Substitutions in a minibinder against a Bacteroidota DUF4352 domain

The target is a DUF4352 domain-containing protein from Bacteroidota.

Target sequence: MVPAAQGYVKISRDDNKNYAIQIEIKNLAESTRLHPPKAAYVVWMETTDNGTKNLGNLKSSSGFFTSGLTGTLEAVTPFKPKRVFITAEDRSNINYPGTQAVLSTKTF

Starting binder, 89 residues: NNEEEKKRYPLFPTPELMRQLLEYGEEEGLTIDEAVEEFKKIYKKYVEDYKDEGVSEEEILNELLQSIKEASEEGQEEYVEEIMKRLRQ

Modelled complex:
């Protein structure tokens, strides 16, 4: 059974009128354990008027604190996010998300 | 400014992840009781992890139920509906 990953997206506005996005996910399965196996977890954000943006890949680590992987990302964007979601992908440098979304916020 | 307002947004499983979980349960031959227990474990973890974030147990349950419902494929609607019914208990 694929473990249920849990986590948060933290969003703040910085002094330069950008949005700082921080993601931390616990109990993350390696993307190679998905069905079908994937190479990376890619983080996306939906925006109101500027489409869906690739924010980068989750950085995975197996730390002392969890039995699963911890996935993290820090990003800065001038666009206002409306939803953040994560897909599993065969490669990371892509402009559009595939169909294998694994986690998502509600629209906010 | 170090204390600017920060908002946290919990992440929830998508319908695609739920579809994968349903598929894995079928591949492992889980009974409906066993499948319900696995989804209850997921629900309980989210309740515990999100208790301080202003997300109610009802909101978490509704998100999970919606994702499970959207994951339902042709021919498994009754199975999925039974899982959803038992999660509401």
């Amino acid at each position: 059974m694929v473990p249920a990953a849990q986590g948060y997206v933290k969003i703040s506005r910085d002094d330069n009128k950008n949005y700082a996005i921080q993601i931390e996910i616990k109990n993350l399965a390696e993307s190679t354990r998905l069905h079908p196996p994937k190479a990376a977890y890619v983080v996306w954000m939906e925006t109101t008027d500027n489409g869906t943006k690739n924010l980068g890949n989750l950085k995975s680590s197996s730390g002392f604190f969890t039995s699963g992987l911890t996935g993290t990302l820090e990003a800065v964007t001038p666009f206002k996010p409306k939803r953040v979601f994560i897909t599993a992908e065969d490669r990371s440098n892509i402009n559009y998300p595939g169909t294998q979304a694994v986690l998502s916020t509600k629209t906010f | 400014n170090n204390e600017e307002e920060k908002k946290r947004y919990p992440l929830f499983p998508t319908p695609e992840l739920m579809r994968q979980l349903l598929e894995y349960g079928e591949e492992e031959g889980l009974t409906i009781d066993e499948a319900v227990e696995e989804f209850k474990k997921i629900y309980k973890k989210y309740v515990e992890d999100y208790k301080d974030e202003g997300v109610s147990e009802e909101e978490i349950l509704n998100e999970l139920l919606q994702s499970i419902k959207e994951a339902s494929e042709e021919g498994q609607e009754e199975y999925v509906e039974e899982i959803m019914k038992r999660l509401r208990q």

Nothing here comes from a binding experiment: every structure and outcome is a computed prediction.

1. The first mutant changes binder Glu28 to Asp, in the first helix, where the glutamate only grazes target Met1. With this substitution, predicted binding is essentially maintained. The shorter aspartate has no lasting contact with the target, so that light touch probably counts for little. The starting design remains the current lead.

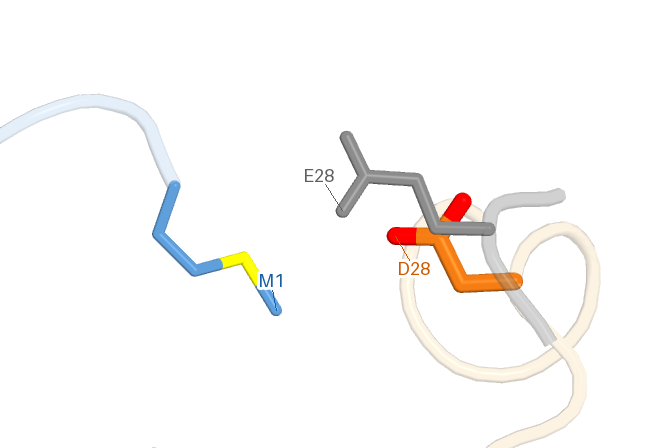
Glu28 to Asp beside target Met1, with the old side chain in gray, the new one in orange and the target in blue. Dashes in these pictures mark polar contacts in a single prediction; the text goes by what most predictions agree on, which may be fewer bonds.

2. This mutant combines two loop substitutions, Lys6 to Trp and Leu11 to Glu. Lys6 brushes target Ile11 and Ser12. Leu11 forms a backbone hydrogen bond with target Gly7 and packs against Gly7, Tyr8, Val9, Ile25, Ile86 and Leu103 through Thr105. Predicted binding after the pair is far weaker, and both are dropped. The model cannot place this binder reliably. Putting a carboxylate in a largely hydrophobic pocket is the likelier cause, though the tryptophan may contribute.

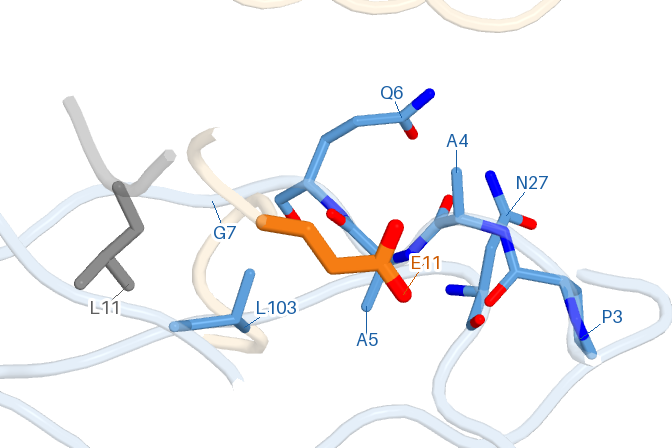
Leu11 to Glu, overlaid on the earlier pose, near target Ala5, Gln6, Gly7 and Leu103.

3. Next is Leu11 to Phe alone, in that same pocket between the target's strands. Relative to the current lead, it strengthens the predicted association and is carried forward. Phenylalanine keeps all the leucine's contacts and also reaches target Ile23 and Val84, which suggests the ring fills space that leucine left empty. Other contacts shift too, including a new hydrogen bond from binder Arg19 to the backbone of target His35.

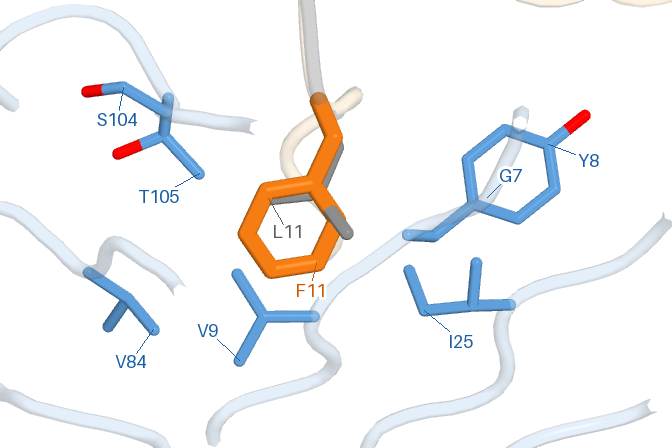
Leu11 to Phe among target Gly7, Tyr8, Val9, Ile25, Val84, Ser104 and Thr105.

4. Here the substitution is Phe11 to His, replacing the ring that lies against the target's valines and isoleucines. The computed outcome is strongly negative for binding, so Phe11 stays. No dependable pose emerges. Histidine is aromatic too, but it is smaller, and its ring nitrogens need hydrogen-bond partners that this greasy pocket probably cannot supply.

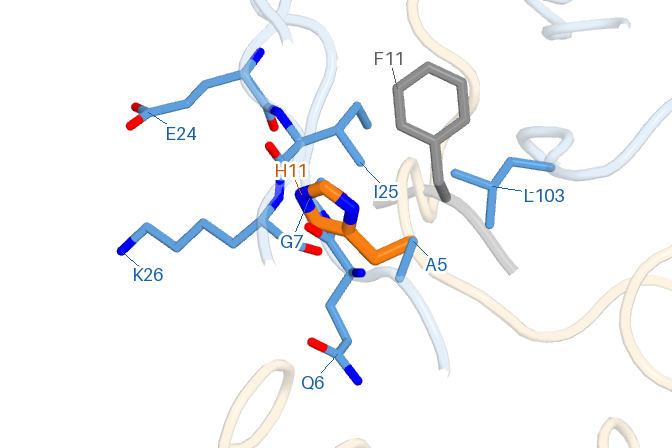
Phe11 to His, overlaid on the earlier pose, near target Gln6, Gly7, Ile25 and Leu103.

5. This mutant changes Leu21 to Ile, at a first-helix position that rests on target Val2. With isoleucine there, binding is predicted to hold about steady, and the current lead is unchanged. The Val2 contact survives, so either hydrophobic shape seems to serve.

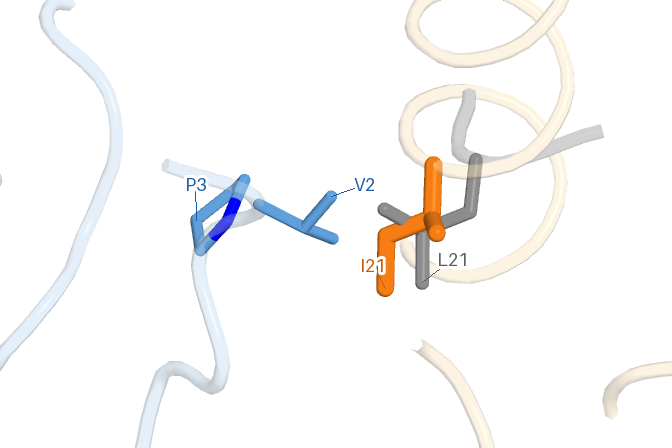
Leu21 to Ile beside target Val2 and Pro3.

6. Lys7 to Glu reverses a charge on the binder's strand, where the lysine makes a backbone hydrogen bond with target Ile11. Expected binding after the substitution is about the same, and it is not kept. Glutamate makes the same bond, as you would expect of a contact that uses only the main chain.

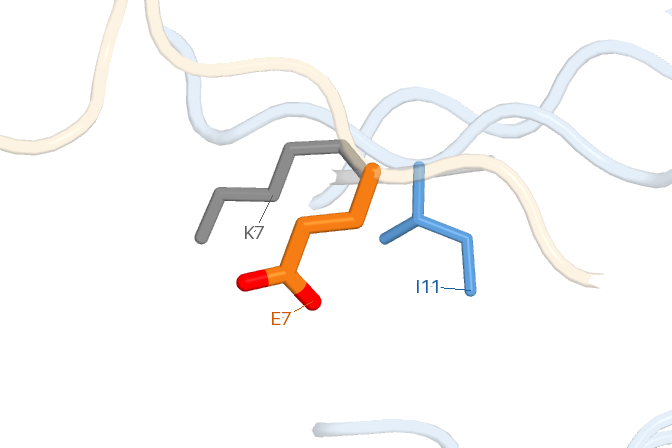
Lys7 to Glu beside target Ile11.

7. Glu27 to Asp shortens a first-helix side chain that hydrogen-bonds to target His35. Relative to the current lead, the modelled association hardly changes, so Glu27 stays. Aspartate only skims His35, while binder Tyr24 now packs against it. Either the hydrogen bond is worth little or the tyrosine makes up for it.

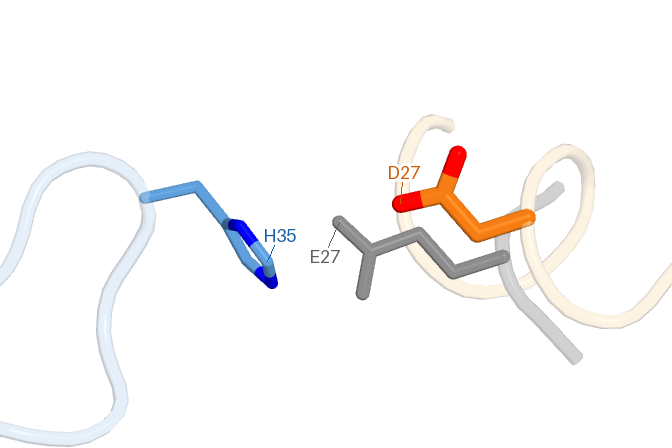
Glu27 to Asp beside target His35.

8. This mutant pairs Tyr9 to Trp with Phe12 to Glu. On the binder's strand, Tyr9 shares a backbone hydrogen bond with target Val9 and packs against Val9, Ile11 and Phe108. In the following loop, Phe12 bonds backbone to backbone with target Ser104 and leans on Lys106. The computed outcome is negative for binding, and neither is kept. Tryptophan retains the tyrosine's contacts, and glutamate keeps the backbone bond while forming a salt bridge with Lys106. That ion pair may be a poor trade for nonpolar packing, but the two effects cannot be separated.

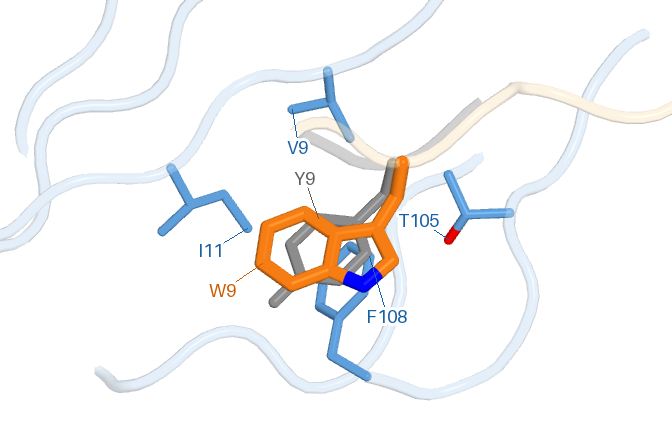
Tyr9 to Trp among target Val9, Ile11, Thr105 and Phe108.

9. The substitutions here are Phe11 to Tyr, in the pocket, and Glu16 to Phe, in the first helix, where the glutamate packs against and hydrogen-bonds to target Gln100. With both applied, predicted binding is sharply reduced, and they are discarded. Tyr11 touches the same residues as before, and Phe16 lies against target Gln100, Ala101 and Val102. The Gln100 hydrogen bond disappears, as do those from binder Thr14 to target Val102 and binder Arg19 to target His35. A buried hydroxyl would fit the trouble with other polar groups at position 11, although Phe16 could also be responsible.

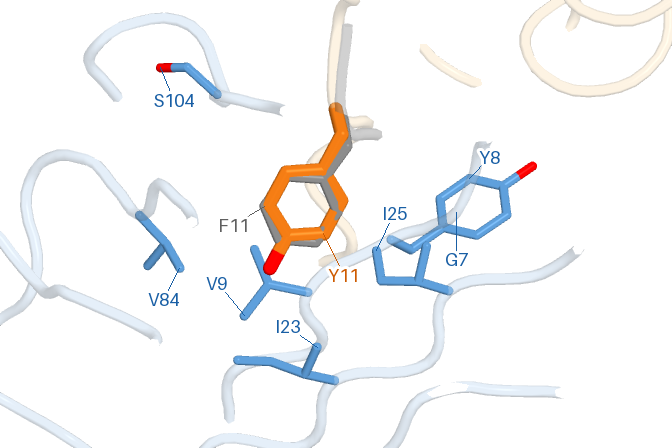
Phe11 to Tyr among target Gly7, Tyr8, Val9, Ile23, Ile25, Val84 and Ser104.

10. Phe12 to Leu changes the residue that bonds to the backbone of target Ser104 and rests on Lys106. Predicted binding after this substitution is stronger, and the mutant becomes the current lead. Leucine keeps both interactions, while binder Thr14 and Leu17 each lose a contact with target Val102, so the contacts do not explain the gain. Perhaps a smaller nonpolar group sits more comfortably along the lysine's hydrocarbon stem.

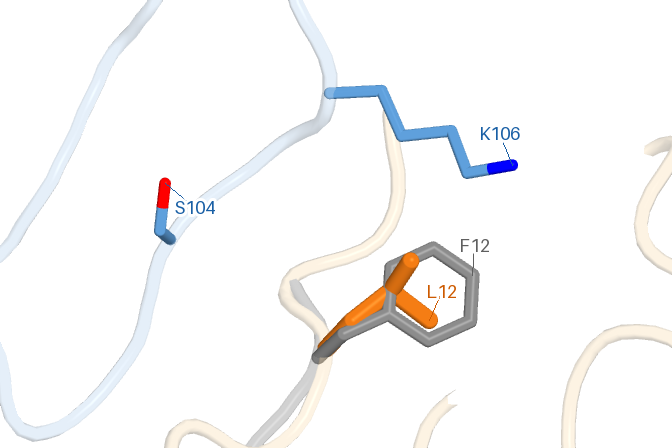
Phe12 to Leu beside target Ser104 and Lys106.

11. This mutant carries Gln20 to Trp and Tyr24 to Gln, a turn apart in the first helix. Gln20 packs against target Leu34 and His35 and hydrogen-bonds to the His35 backbone, while Tyr24 covers target Met1 and Val2. Relative to the current lead, the pair greatly weakens the predicted association and is dropped. Trp20 keeps the hydrogen bond but packs on Val2 and Leu34, and Gln24 merely grazes His35. Binder Arg19 and Glu23 lose their hold on His35 as well. Relocating the bulky ring may upset how the helix sits, though neither substitution is tested alone.

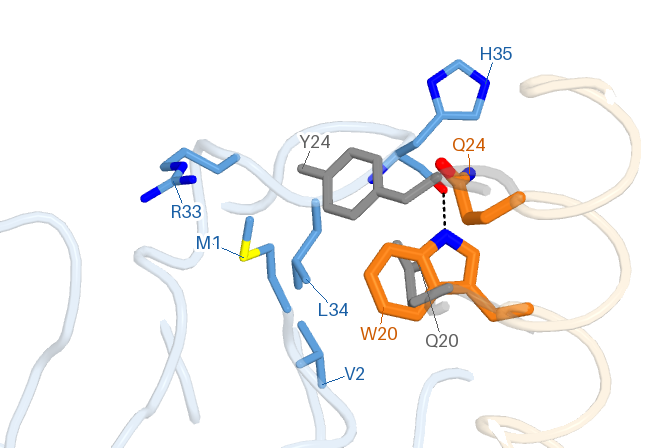
Gln20 to Trp and Tyr24 to Gln near target Met1, Val2, Arg33, Leu34 and His35.

12. Leu17 to Phe comes together with Glu27 to Asp, both in the first helix. Leu17 lightly touches target Ala5, Val102 and Leu103, and Glu27 now only brushes His35. The computed outcome is strongly negative for binding, so neither is kept. Phe17 skims target Pro3 through Ala5, Ala101 and Val102 without packing firmly, and Asp27 still brushes His35. Since Asp27 alone was neutral in an earlier lead, I suspect the ring is too bulky for position 17.

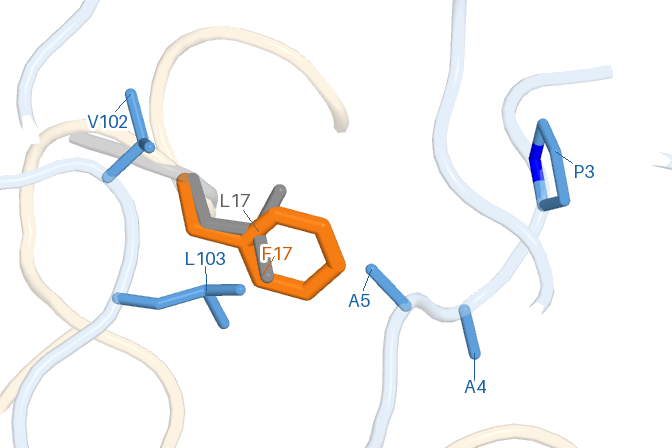
Leu17 to Phe among target Pro3, Ala4, Ala5, Val102 and Leu103.

13. In the second helix, Lys45 to Ser replaces a long side chain that makes only glancing contact with target Gln6 and Asn27. With serine in place, predicted binding is enhanced, and this becomes the current lead. Ser45 hydrogen-bonds to Gln6, and binder Asp49 gains a salt bridge with target Lys26. Removing the nearby positive charge plausibly frees the aspartate to pair with the target's lysine.

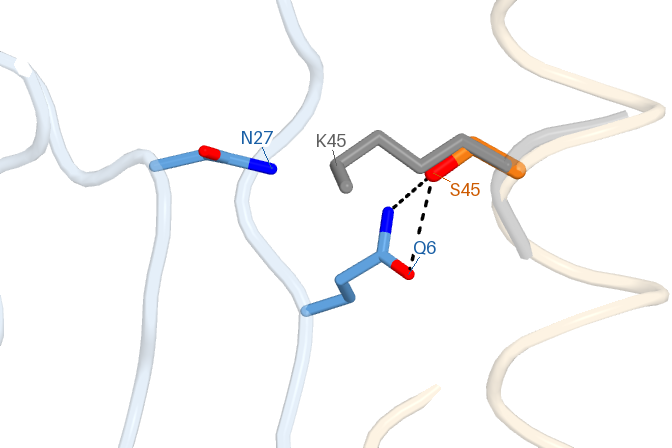
Lys45 to Ser beside target Gln6 and Asn27.

14. This mutant combines Glu23 to Ile in the first helix with Asp49 to Glu in the second. Glu23 packs against target His35, while Asp49 touches target Gln6 and pairs with Lys26. Modelled binding after the two is stronger, and both are carried forward. Ile23 offers His35 a nonpolar surface. Glu49 keeps the aspartate's partners and adds packing and hydrogen bonds with target Tyr8, presumably through its longer reach. The new contacts are mostly at position 49, but either substitution could supply the gain.

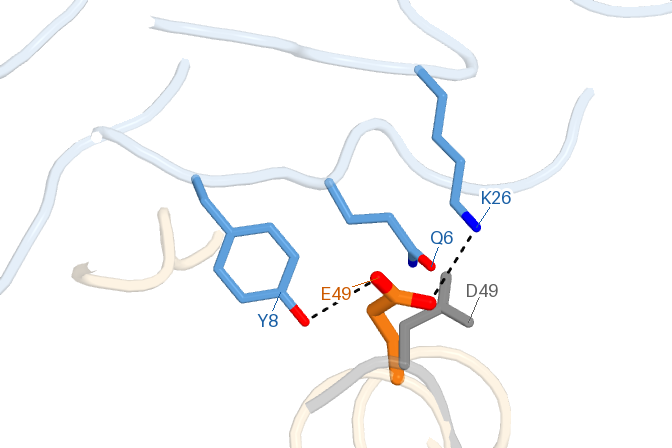
Asp49 to Glu among target Gln6, Tyr8 and Lys26.

15. Glu5 to Asn removes a charge from the binder's N-terminal loop, which here just brushes target Ile11, Ser12 and Arg13. Relative to the current lead, the predicted association is about unchanged, and Glu5 stays. Asparagine skims Ile11 and Ser12, and binder Lys6 settles against Ser12. The acid apparently gains little from being near Arg13.

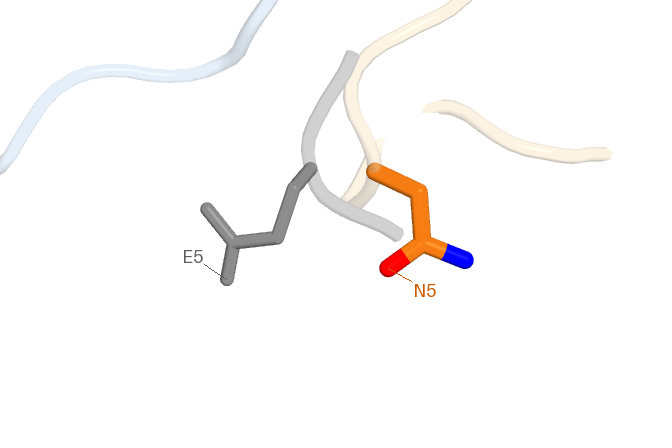
Glu5 to Asn, with no target residue close enough to be drawn.

16. Glu5 to Leu puts a hydrophobic side chain in the same loosely touching spot. The computed outcome is about flat for binding, and the current lead stands. Leucine grazes the same three target residues as glutamate, and seems to find nowhere to bury itself.

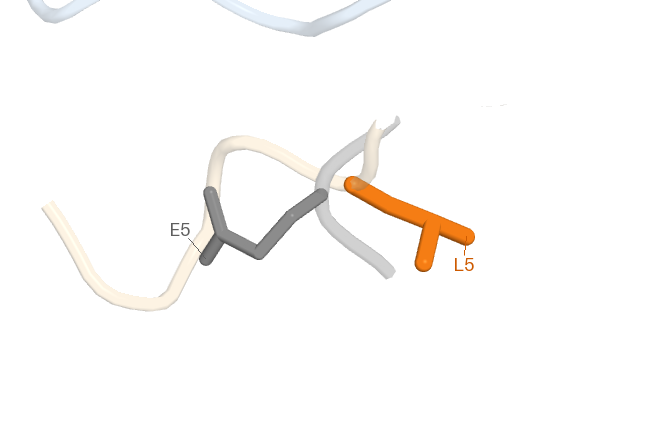
Glu5 to Leu, with no target residue near enough to appear.

17. Here Leu12 to Gly is paired with Ile23 to Ser. Binder Leu12 bonds to the backbone of target Ser104 and packs on Lys106, and binder Ile23 lies against target His35. With both applied, predicted binding is greatly reduced, and they are dropped. Glycine keeps the backbone bond but loses Lys106, while serine still touches His35 and adds a hydrogen bond to it. Lost nonpolar surface and a floppier loop beside Phe11 are plausible causes, though each substitution's share is unknown.

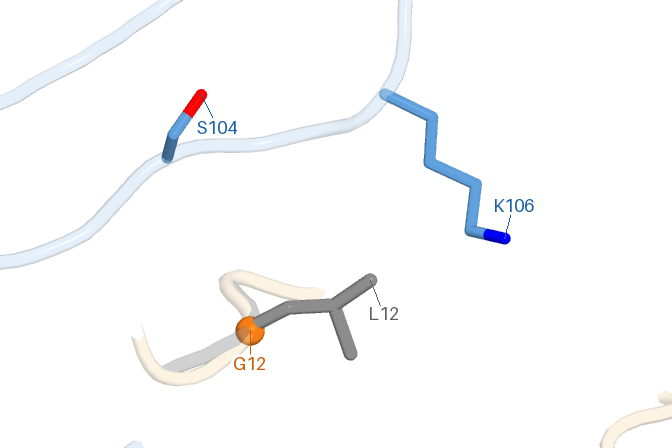
Leu12 to Gly beside target Ser104 and Lys106.

18. This mutant joins Glu5 to Asn with Leu61 to Lys. Glu5 lightly touches target Ile11 through Arg13, and Leu61, in the third helix, has no regular target contact. Expected binding after the pair is much the same, so neither is kept. Asn5 now forms a backbone hydrogen bond with Arg13, and Lys61 stays clear of the target. An extra bond at this fringe appears to add little.

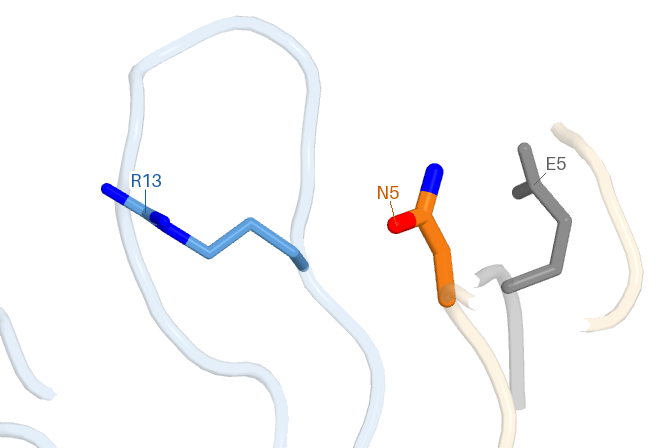
Glu5 to Asn beside target Arg13.

19. Lys6 to Glu flips the charge of a loop residue that skims target Ile11 and Ser12. Relative to the current lead, it leaves the predicted association about where it was and is not adopted. Glu6 packs against target Lys10 and Ser12 and forms a salt bridge with Lys10, but binder Glu4 ends up near target Asp15. That repulsion may offset the bridge, or an exposed ion pair may simply be worth little.

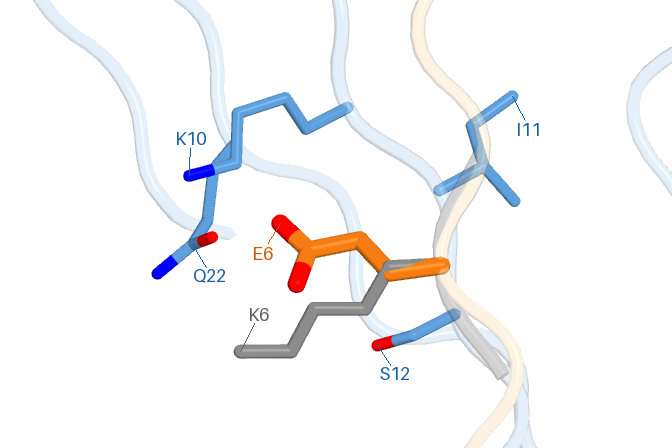
Lys6 to Glu near target Lys10, Ile11, Ser12 and Gln22.

The best design is mutant 14, which carries Leu11 to Phe, Phe12 to Leu, Glu23 to Ile, Lys45 to Ser and Asp49 to Glu. It is predicted to bind far better than the starting design, and its interface is modelled with confidence.

Final binder: NNEEEKKRYPFLPTPELMRQLLIYGEEEGLTIDEAVEEFKKIYKSYVEEYKDEGVSEEEILNELLQSIKEASEEGQEEYVEEIMKRLRQ

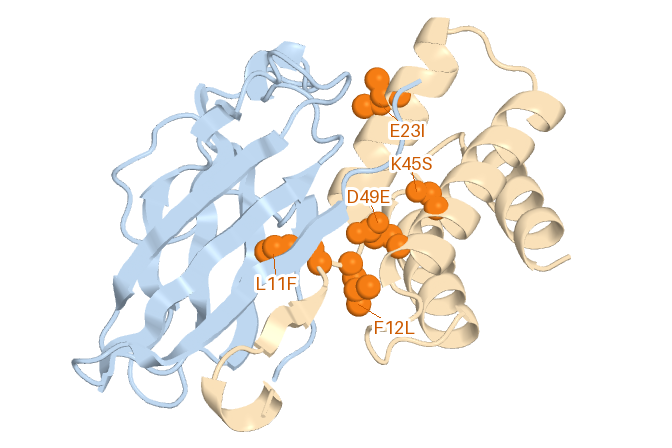
The final complex, with the target in pale blue, the binder in pale orange and the side chains that differ from the start as orange spheres.

So what does this target want? The predictions favor a binder whose backbone pairs with target Gly7, Val9, Ile11 and Ser104, with a hydrophobic anchor in the pocket lined by target Val9, Ile23, Ile25, Val84, Ile86 and Leu103. Phenylalanine at binder position 11 is the best anchor tried. Every mutant with a polar or charged group there fares far worse, although only histidine is tested alone. At binder position 12, leucine is the preferred partner for target Lys106.

On the binder's second helix, the predictions favor a small polar Ser45 facing target Gln6 and an acid at 49 facing Lys26, with glutamate also reaching Tyr8. On the first helix, they favor keeping Leu17 near target Val102, and Gln20, Ile23 and Tyr24 around target His35. Mutants that put new aromatic rings at 16, 17 or 20, or strip down the side chains at 12 and 23, fare badly, though all of that evidence comes from paired substitutions. Changing charges at binder positions 5 to 7, or making conservative swaps at 21, 27 and 28, brings little predicted benefit.